Fitting an antibody to a bacteriocin immunity protein

The surface this antibody covers is mostly helical. One helix of the target, a bacteriocin immunity protein from Ligilactobacillus, runs through the middle, flanked by parts of other helices and a few loop residues. Charged and polar side chains mingle here with small hydrophobic patches.

Target sequence: MKSRKEIARLANELTQALEQSTDDKVFLKIVAYGKDALDKRQIAPQIIMEKMVTASYEAVLRGKGKIKMSAETLVIVKQMEELSRTRSILPFRRYDPWD

Starting antibody Fv: VH: EVQLQQSGPELVQPGASVKISCKTSGYTLYILSIHWVKQSHGKSLEWIGGIFVAAGLTSYKQSFKDKATLTVDKSSSTAYMELNSLTSEDSAVYYCATLDFYYWGQGTLVTVSA VL: DILLTQSPAILSVSPGERVSFSCRASQSVGRYLHWFQQRINGSPRLLIEYANILASGIPSRFSGSGSGTDFTLTINSVESEDIADYYCQQNFQTRQTFGSGTKLEIK

Predicted structure:
């Protein structure tokens, strides 16, 4: 089990790795979503990772061969999927859902 | 807890190369980036580059692209930075760091004798 | 690359005083701005992450504020062990940058 702050740090690291792995505009939009969502601190980082993973696979399916994941990109997406299932310590008792 | 142990100080001659190691413990390298930072005496911190271990994906500051090479040996949980064609401008303390700089190595002093 | 400009270069204050460090980014980094302390002969230590979140083990006299381009690190009541260099750093982009640093002197 990891702290919420540690999971958020890992999510940010994987989002940056995804950005570095690709020049594809669709994936870069997924990256932009991830950075913005992590910055707003309104949604658990595991949910953000899940949404980015889903969007990544959907981008490939809808692209019908025009959009492909490199081996490097796929490794990163799979790590994001693993993090999306990682349990965390309960949040603080404040109105901020991260606290 | 993550710990980063760097190799010891290096005294080298101009034109030589040096390879600095950064061994991680308490965490798997598969889900981490290892970053490298230069600090010349009395100066600020300068990001050199990073390596995302699971994919072997590297990024470099433009000025370091021809100077530094980042690698990793997953079996030993050790990251490496090689600096080539050393000059006196390369004399500095070099740090490795991980988890968005939450954990830092102790630093490696490289001295290029003029 | 995103330039981080820290001011002033040196702060000289008495124990117990409130002190603020400034960091300005050349373009918006959201809240992807972090603060580090480096004591003489030491490695940098994370103080504040993501603009305003206190890192583990850091005393509550430290706080951070700001977003976008303008950021502030504050020590509410300076203590002698706070003699150090202070750096801001951004990780909004893959190519990360550090500020030039501010030296804190206690007098």
């Amino acid at each position: 089990m990891k702290s919420r702050k540690e999971i958020a740090r890992l999510a940010n690291e994987l989002t940056q790795a995804l950005e570095q792995s690709t020049d594809d505009k669709v994936f870069l939009k997924i990256v932009a979503y991830g950075k913005d969502a992590l910055d707003k601190r309104q949604i658990a980082p595991q949910i953000i990772m899940e949404k980015m993973v889903t969007a990544s696979y959907e981008a490939v399916l809808r692209g019908k061969g025009k959009i492909k994941m490199s081996a490097e990109t796929l490794v990163i997406v799979k790590q994001m999927e693993e993090l999306s299932r990682t349990r965390s310590i309960l949040p603080f008792r404040r109105y901020d859902p991260w606290d | 807890e993550v710990q980063l142990q760097q190799s010891g100080p290096e005294l080298v001659q101009p034109g030589a190369s040096v390879k600095i190691s950064c061994k991680t413990s308490g965490y798997t390298l598969y889900i981490l980036s290892i970053h490298w930072v230069k600090q010349s005496h009395g100066k600020s911190l300068e990001w050199i580059g990073g390596i995302f271990v699971a994919a072997g994906l590297t990024s470099y500051k433009q000025s370091f692209k021809d100077k530094a090479t980042l690698t990793v040996d997953k079996s030993s949980s050790t990251a490496y930075m090689e600096l080539n064609s050393l000059t006196s401008e390369d004399s500095a303390v070099y740090y490795c760091a991980t988890l968005d700089f939450y954990y830092w190595g102790q630093g490696t002093l490289v001295t290029v004798s003029a | 690359d995103i330039l981080l400009t820290q001011s002033p270069a040196i702060l000289s204050v008495s124990p117990g005083e409130r002190v603020s460090f400034s960091c300005r980014a050349s373009q918006s980094v959201g809240r992807y701005l972090h603060w580090f302390q480096q004591r003489i002969n030491g490695s940098p230590r994370l103080l504040i992450e993501y603009a305003n979140i206190l890192a583990s083990g850091i005393p509550s006299r430290f706080s951070g504020s700001g977003s976008g381009t303008d950021f502030t690190l504050t020590i509410n009541s300076v203590e002698s062990e706070d003699i150090a260099d202070y750096y801001c750093q951004q990780n909004f982009q893959t190519r990360q940058t550090f500020g030039s640093g501010t030296k804190l002197e206690i007098k």

Antibody residues carry H: for the heavy chain or L: for the light, and unprefixed residues are the target's. Numbering is sequential along each chain. Every structure and outcome here is computed, not measured. Each variant is built on and compared with the template, the best design so far.

H:Phe52 will denote, for example, position 52 of the heavy chain. Begin with L:Asn52, in CDR-L2, which hydrogen-bonds to Arg41 in a target loop. Does L:Asn52Asp make the antibody a less effective binder?

Result: no, it is predicted to be more effective, and becomes the template. The hydrogen bond turns into a salt bridge. Aspartate has nearly the shape of asparagine, so it probably adds attraction to the positive arginine without disturbing the fit.

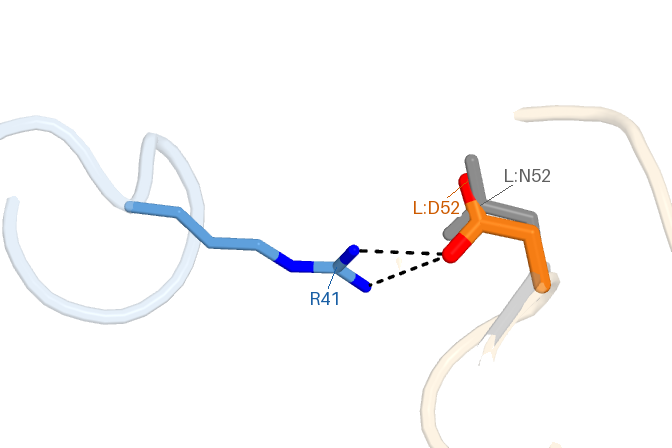
L:Asn52Asp beside Arg41, with the old side chain gray, the new one orange and target residues blue. The close-ups each come from a single predicted structure, whose polar contacts are dashed; the text follows the consensus of the predictions, so the two can differ.

L:Tyr32, in CDR-L1, packs against Asn12 and Asp39 and hydrogen-bonds to Asn12 and the Lys35 backbone. What is the likely effect of L:Tyr32Phe?

Result: a large predicted loss in binding, with no reliable placement on the target. Only the hydroxyl is removed, which suggests that its hydrogen bonds are essential to this polar site.

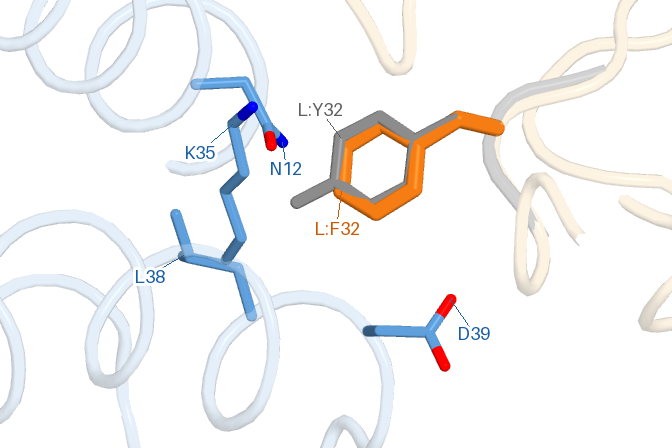
L:Tyr32Phe, overlaid on the template's pose, with Asn12, Lys35, Leu38 and Asp39.

H:Phe52, in CDR-H2, rests on Leu14, Ala17 and Ile76. Where does H:Phe52Thr belong: stronger binder, weaker binder or no change?

Result: a much weaker binder in the prediction, and its position is uncertain. A short, partly polar threonine probably leaves this hydrophobic patch uncovered.

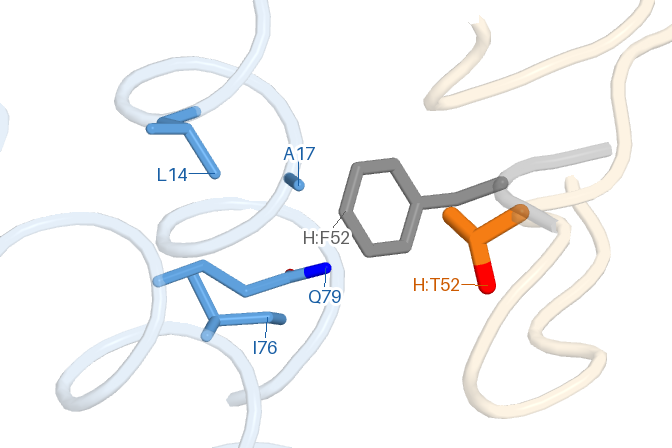
H:Phe52Thr with Leu14, Ala17, Ile76 and Gln79.

L:Arg31, in CDR-L1, lies against Asp39, close to the like-charged Arg41. Its backbone hydrogen-bonds to Asp39, and its side chain to that residue's backbone. How would L:Arg31Lys change the interaction?

Result: it is expected to weaken it. Lysine keeps the packing, the bond from its own backbone and the positive neighbor, but loses the side-chain hydrogen bond. Arginine's longer reach and broad guanidinium group seem to matter beyond charge.

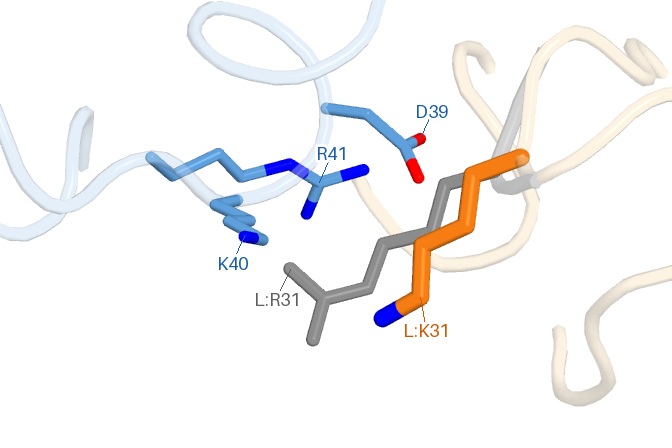
L:Arg31Lys with Asp39, Lys40 and Arg41.

Return to H:Phe52, over Leu14, Ala17 and Ile76. Does H:Phe52Ser make the binder less effective?

Result: yes, far less by prediction, and no convincing complex emerges. Serine offers even less nonpolar surface than threonine, so the same explanation is likely.

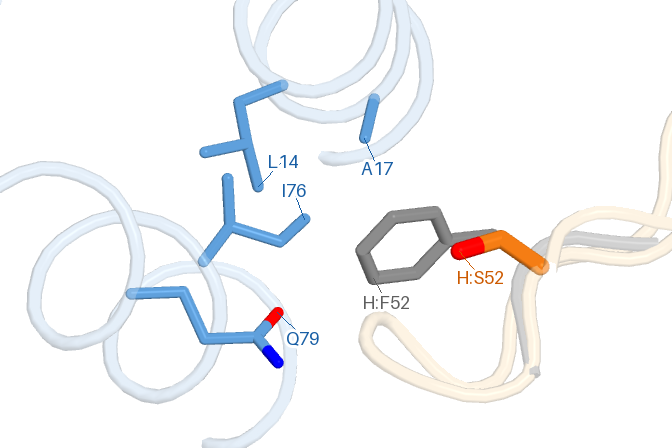
H:Phe52Ser, overlaid on the template's pose, with Leu14, Ala17, Ile76 and Gln79.

What is the likely effect of L:Tyr32Leu/L:Asp52Glu? The tyrosine bonds to Asn12 and the Lys35 backbone, while the aspartate pairs with Arg41.

Result: a large computed loss, with no dependable pose. Leucine cannot make the tyrosine's hydrogen bonds, which may be explanation enough, but the longer acid's share is unknown.

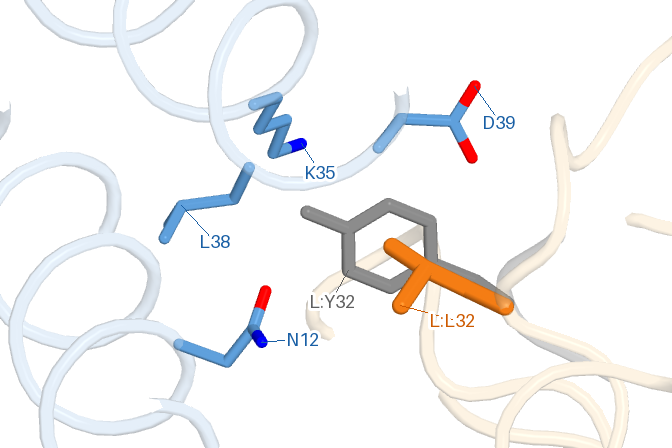
L:Tyr32Leu, overlaid on the template's pose, with Asn12, Lys35, Leu38 and Asp39.

H:Ser33, in CDR-H1, hydrogen-bonds to Glu13 in the template, and L:Asp52 has its salt bridge to Arg41. Is H:Ser33Asn/L:Asp52Asn stronger, weaker or unchanged?

Result: predicted to be far weaker, with no settled placement. The light-chain swap undoes the earlier gain. Since the starting design does dock with L:Asn52, the bulkier H:Asn33 is also suspect, perhaps crowding Glu13.

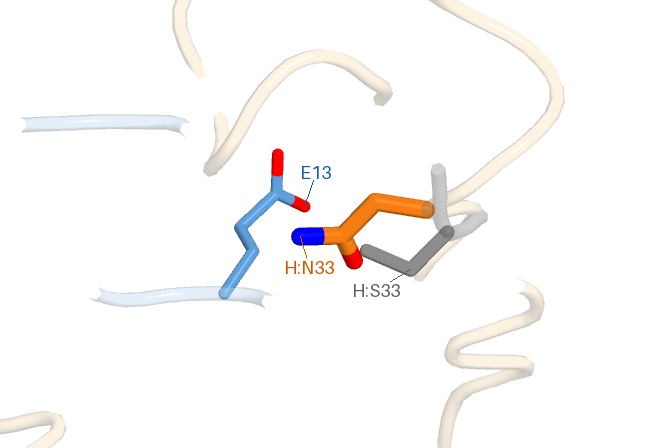
H:Ser33Asn, overlaid on the template's pose, beside Glu13.

L:Phe92, in CDR-L3, hydrogen-bonds to Lys35 through its backbone. How would L:Phe92Ser change the interaction?

Result: it is modelled as weakening it, and the pose becomes doubtful. Serine has the same backbone, so the contact does not explain the loss. The ring may help hold the loop in shape.

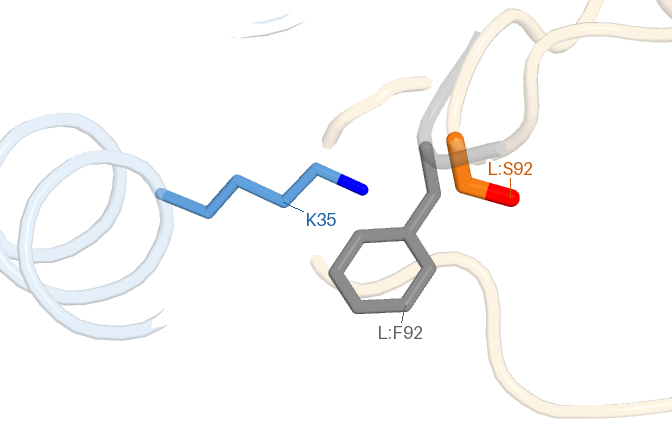
L:Phe92Ser beside Lys35.

L:Tyr50, in CDR-L2, packs against and hydrogen-bonds to Asn12, while its backbone bonds to Arg41. Does L:Tyr50Asn make the binder less effective?

Result: yes, it is predicted to be less effective and cannot be placed with confidence. Asparagine can form hydrogen bonds, but probably lacks the reach and flat surface to replace the tyrosine at Asn12.

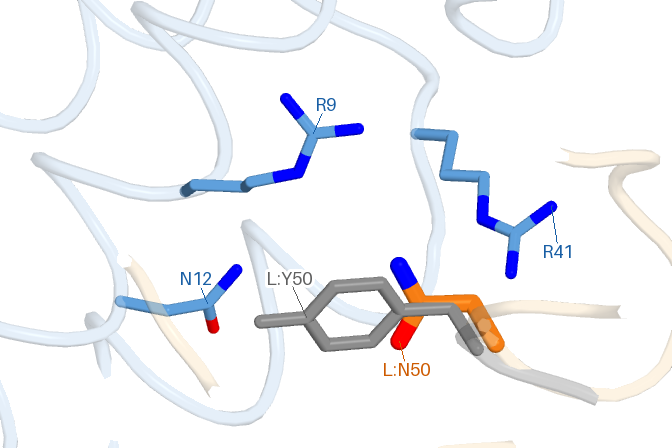
L:Tyr50Asn with Arg9, Asn12 and Arg41.

H:Ser59, in CDR-H2, only grazes Gln20, whereas L:Tyr32 engages Asn12, Lys35 and Asp39. What is the likely effect of H:Ser59Tyr/L:Tyr32Pro?

Result: a large predicted loss, without a trustworthy pose. Proline removes the tyrosine's hydrogen bonds and may distort the loop. That could hide whatever H:Tyr59 does, good or bad.

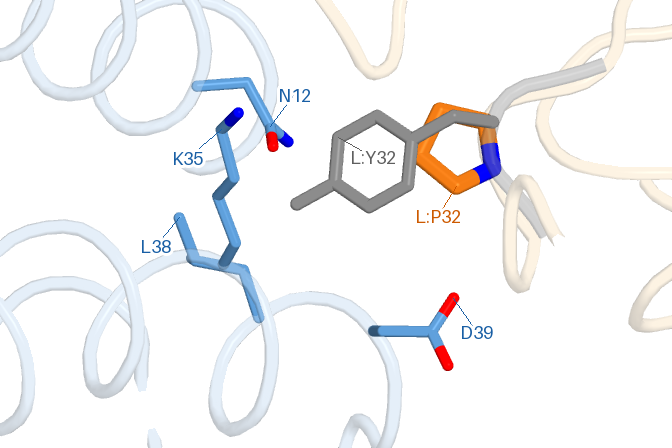
L:Tyr32Pro, overlaid on the template's pose, with Asn12, Lys35, Leu38 and Asp39.

L:Asn91, in CDR-L3, makes a backbone hydrogen bond to Gln16. Sort L:Asn91Asp: stronger, weaker or no change?

Result: much weaker in the prediction, with no clear docking position. The backbone bond does not account for this. The same swap helped opposite Arg41, but here the charge may be buried without a positive partner.

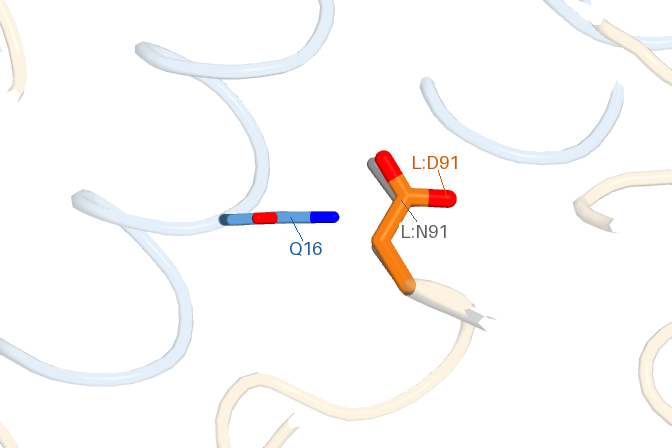
L:Asn91Asp beside Gln16.

How would H:Phe52Leu/L:Arg31Lys change the interaction? The phenylalanine covers Leu14, Ala17 and Ile76, and the arginine bonds to Asp39.

Result: it is expected to weaken it greatly, leaving the pose unresolved. The lysine alone costs less, so leucine probably adds to the damage. Hydrophobicity without the ring's size and shape may not suffice.

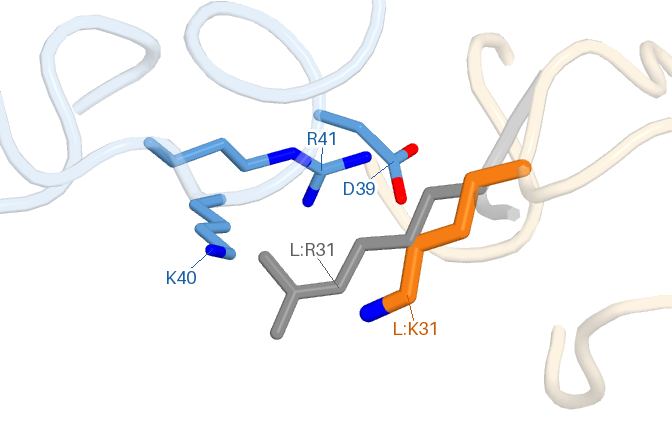
L:Arg31Lys with Asp39, Lys40 and Arg41.

H:Asp100, in CDR-H3, presses against Arg9 and the like-charged Glu13. Does H:Asp100Gly make the binder less effective?

Result: no, it is predicted to be more effective, and becomes the template. The glycine backbone hydrogen-bonds to Glu13. Dropping the side chain probably relieves repulsion between the acids and lets the loop approach, outweighing the lost packing on Arg9.

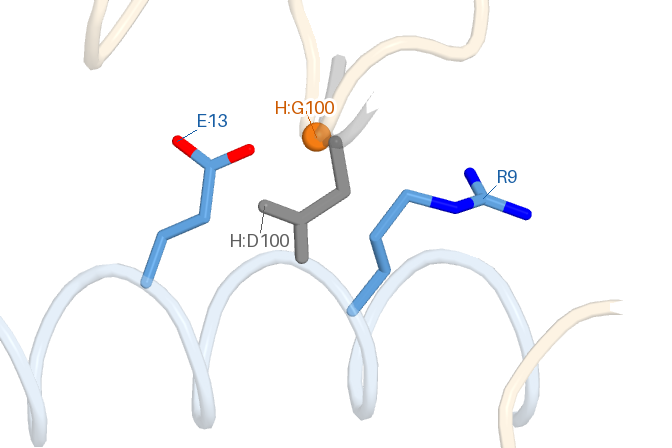
H:Asp100Gly with Arg9 and Glu13.

H:Ser59 still just brushes Gln20, and L:Phe92 bonds to Lys35 through its backbone. What is the likely effect of H:Ser59Asn/L:Phe92Tyr?

Result: a predicted gain, and both swaps enter the template. The longer asparagine packs against Gln20, while tyrosine keeps the ring and the backbone bond. The fuller Gln20 contact is a plausible cause, but neither swap is tested alone.

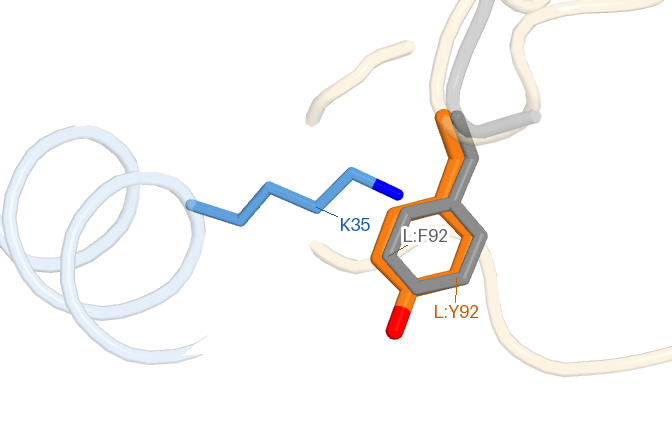
L:Phe92Tyr beside Lys35.

L:Asp52 pairs with Arg41, and its neighbor L:Ile53 lies against Lys5 and Arg41. Is L:Asp52Gly/L:Ile53Leu stronger, weaker or unchanged?

Result: computed to be far weaker. Glycine makes no lasting contact, and leucine loses Lys5 and scarcely reaches Arg41. The hold on that arginine appears to loosen at two points, though the blame cannot be divided.

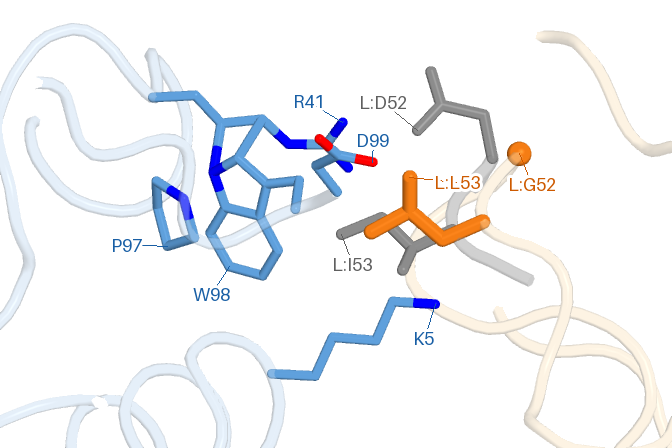
L:Asp52Gly/L:Ile53Leu with Lys5, Arg41 and Trp98.

H:Tyr30, in CDR-H1, lies against Lys2, Leu10 and Glu82. How would H:Tyr30Asp change the interaction?

Result: the prediction shows no real change, and the template keeps its tyrosine. Aspartate forms a salt bridge with Lys2, and elsewhere L:Ile53 picks up Trp98. But the ring's packing is gone and the new acid sits near Glu6, so gains and losses probably cancel.

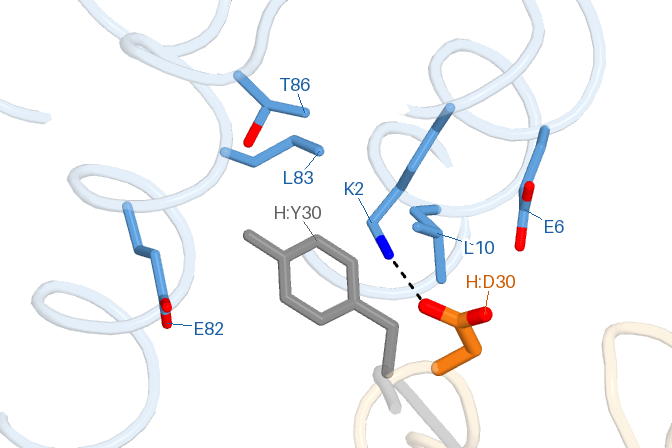
H:Tyr30Asp with Lys2, Glu6, Leu10 and Glu82.

L:Gly30, in CDR-L1, makes only glancing contact with Asp39. Does L:Gly30Leu make the binder less effective?

Result: no, it is modelled as more effective, and becomes the template. Leucine packs against Asp39, and L:Arg31 gains a salt bridge to the same residue. Farther away, H:Ala55 meets Ile76 and L:Tyr50 meets Trp98. The added bulk may fill a gap and steady the loop.

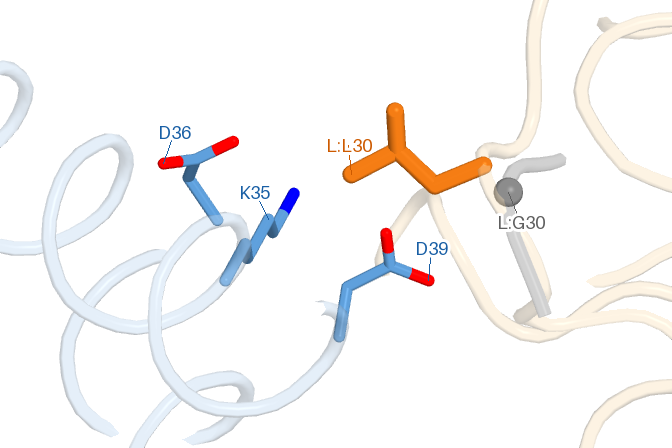
L:Gly30Leu with Lys35, Asp36 and Asp39.

That template is the best design overall, carrying H:Ser59Asn/H:Asp100Gly/L:Gly30Leu/L:Asn52Asp/L:Phe92Tyr. It is predicted to bind far better than the starting antibody, with a confidently modelled interface.

Final sequence: VH: EVQLQQSGPELVQPGASVKISCKTSGYTLYILSIHWVKQSHGKSLEWIGGIFVAAGLTNYKQSFKDKATLTVDKSSSTAYMELNSLTSEDSAVYYCATLGFYYWGQGTLVTVSA VL: DILLTQSPAILSVSPGERVSFSCRASQSVLRYLHWFQQRINGSPRLLIEYADILASGIPSRFSGSGSGTDFTLTINSVESEDIADYYCQQNYQTRQTFGSGTKLEIK

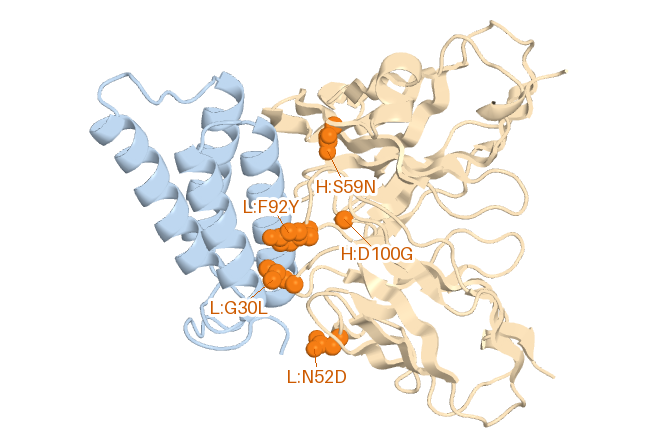
The final complex, with the target pale blue, the antibody pale orange and the side chains that differ from the start as orange spheres.

So what does this target want? Around Asn12, Lys35, Asp39 and Arg41, the predictions favor a closely matched light chain. That means tyrosine at L:32 and L:50 for packing and hydrogen bonds, arginine at L:31 and leucine at L:30 against Asp39, and aspartate at L:52 facing Arg41, with L:Ile53 alongside. They also favor a neutral asparagine at L:91 and an aromatic ring at L:92.

On the heavy chain they favor phenylalanine at H:52, which in the final model lies against Gln16, Ala17 and Gln20. Glu13 appears best met by small, uncharged residues, H:Gly100 and, less certainly, H:Ser33. H:Asn59 supplies packing on Gln20, though its separate worth is unknown, and H:30 accepts either tyrosine or aspartate.

The predictions argue against trimming the rings at H:52, L:50 and L:92, removing the L:Tyr32 hydroxyl, or treating lysine as a substitute for L:Arg31. Acids need careful placement: one is favored opposite Arg41, but not beside Glu13 or at L:91.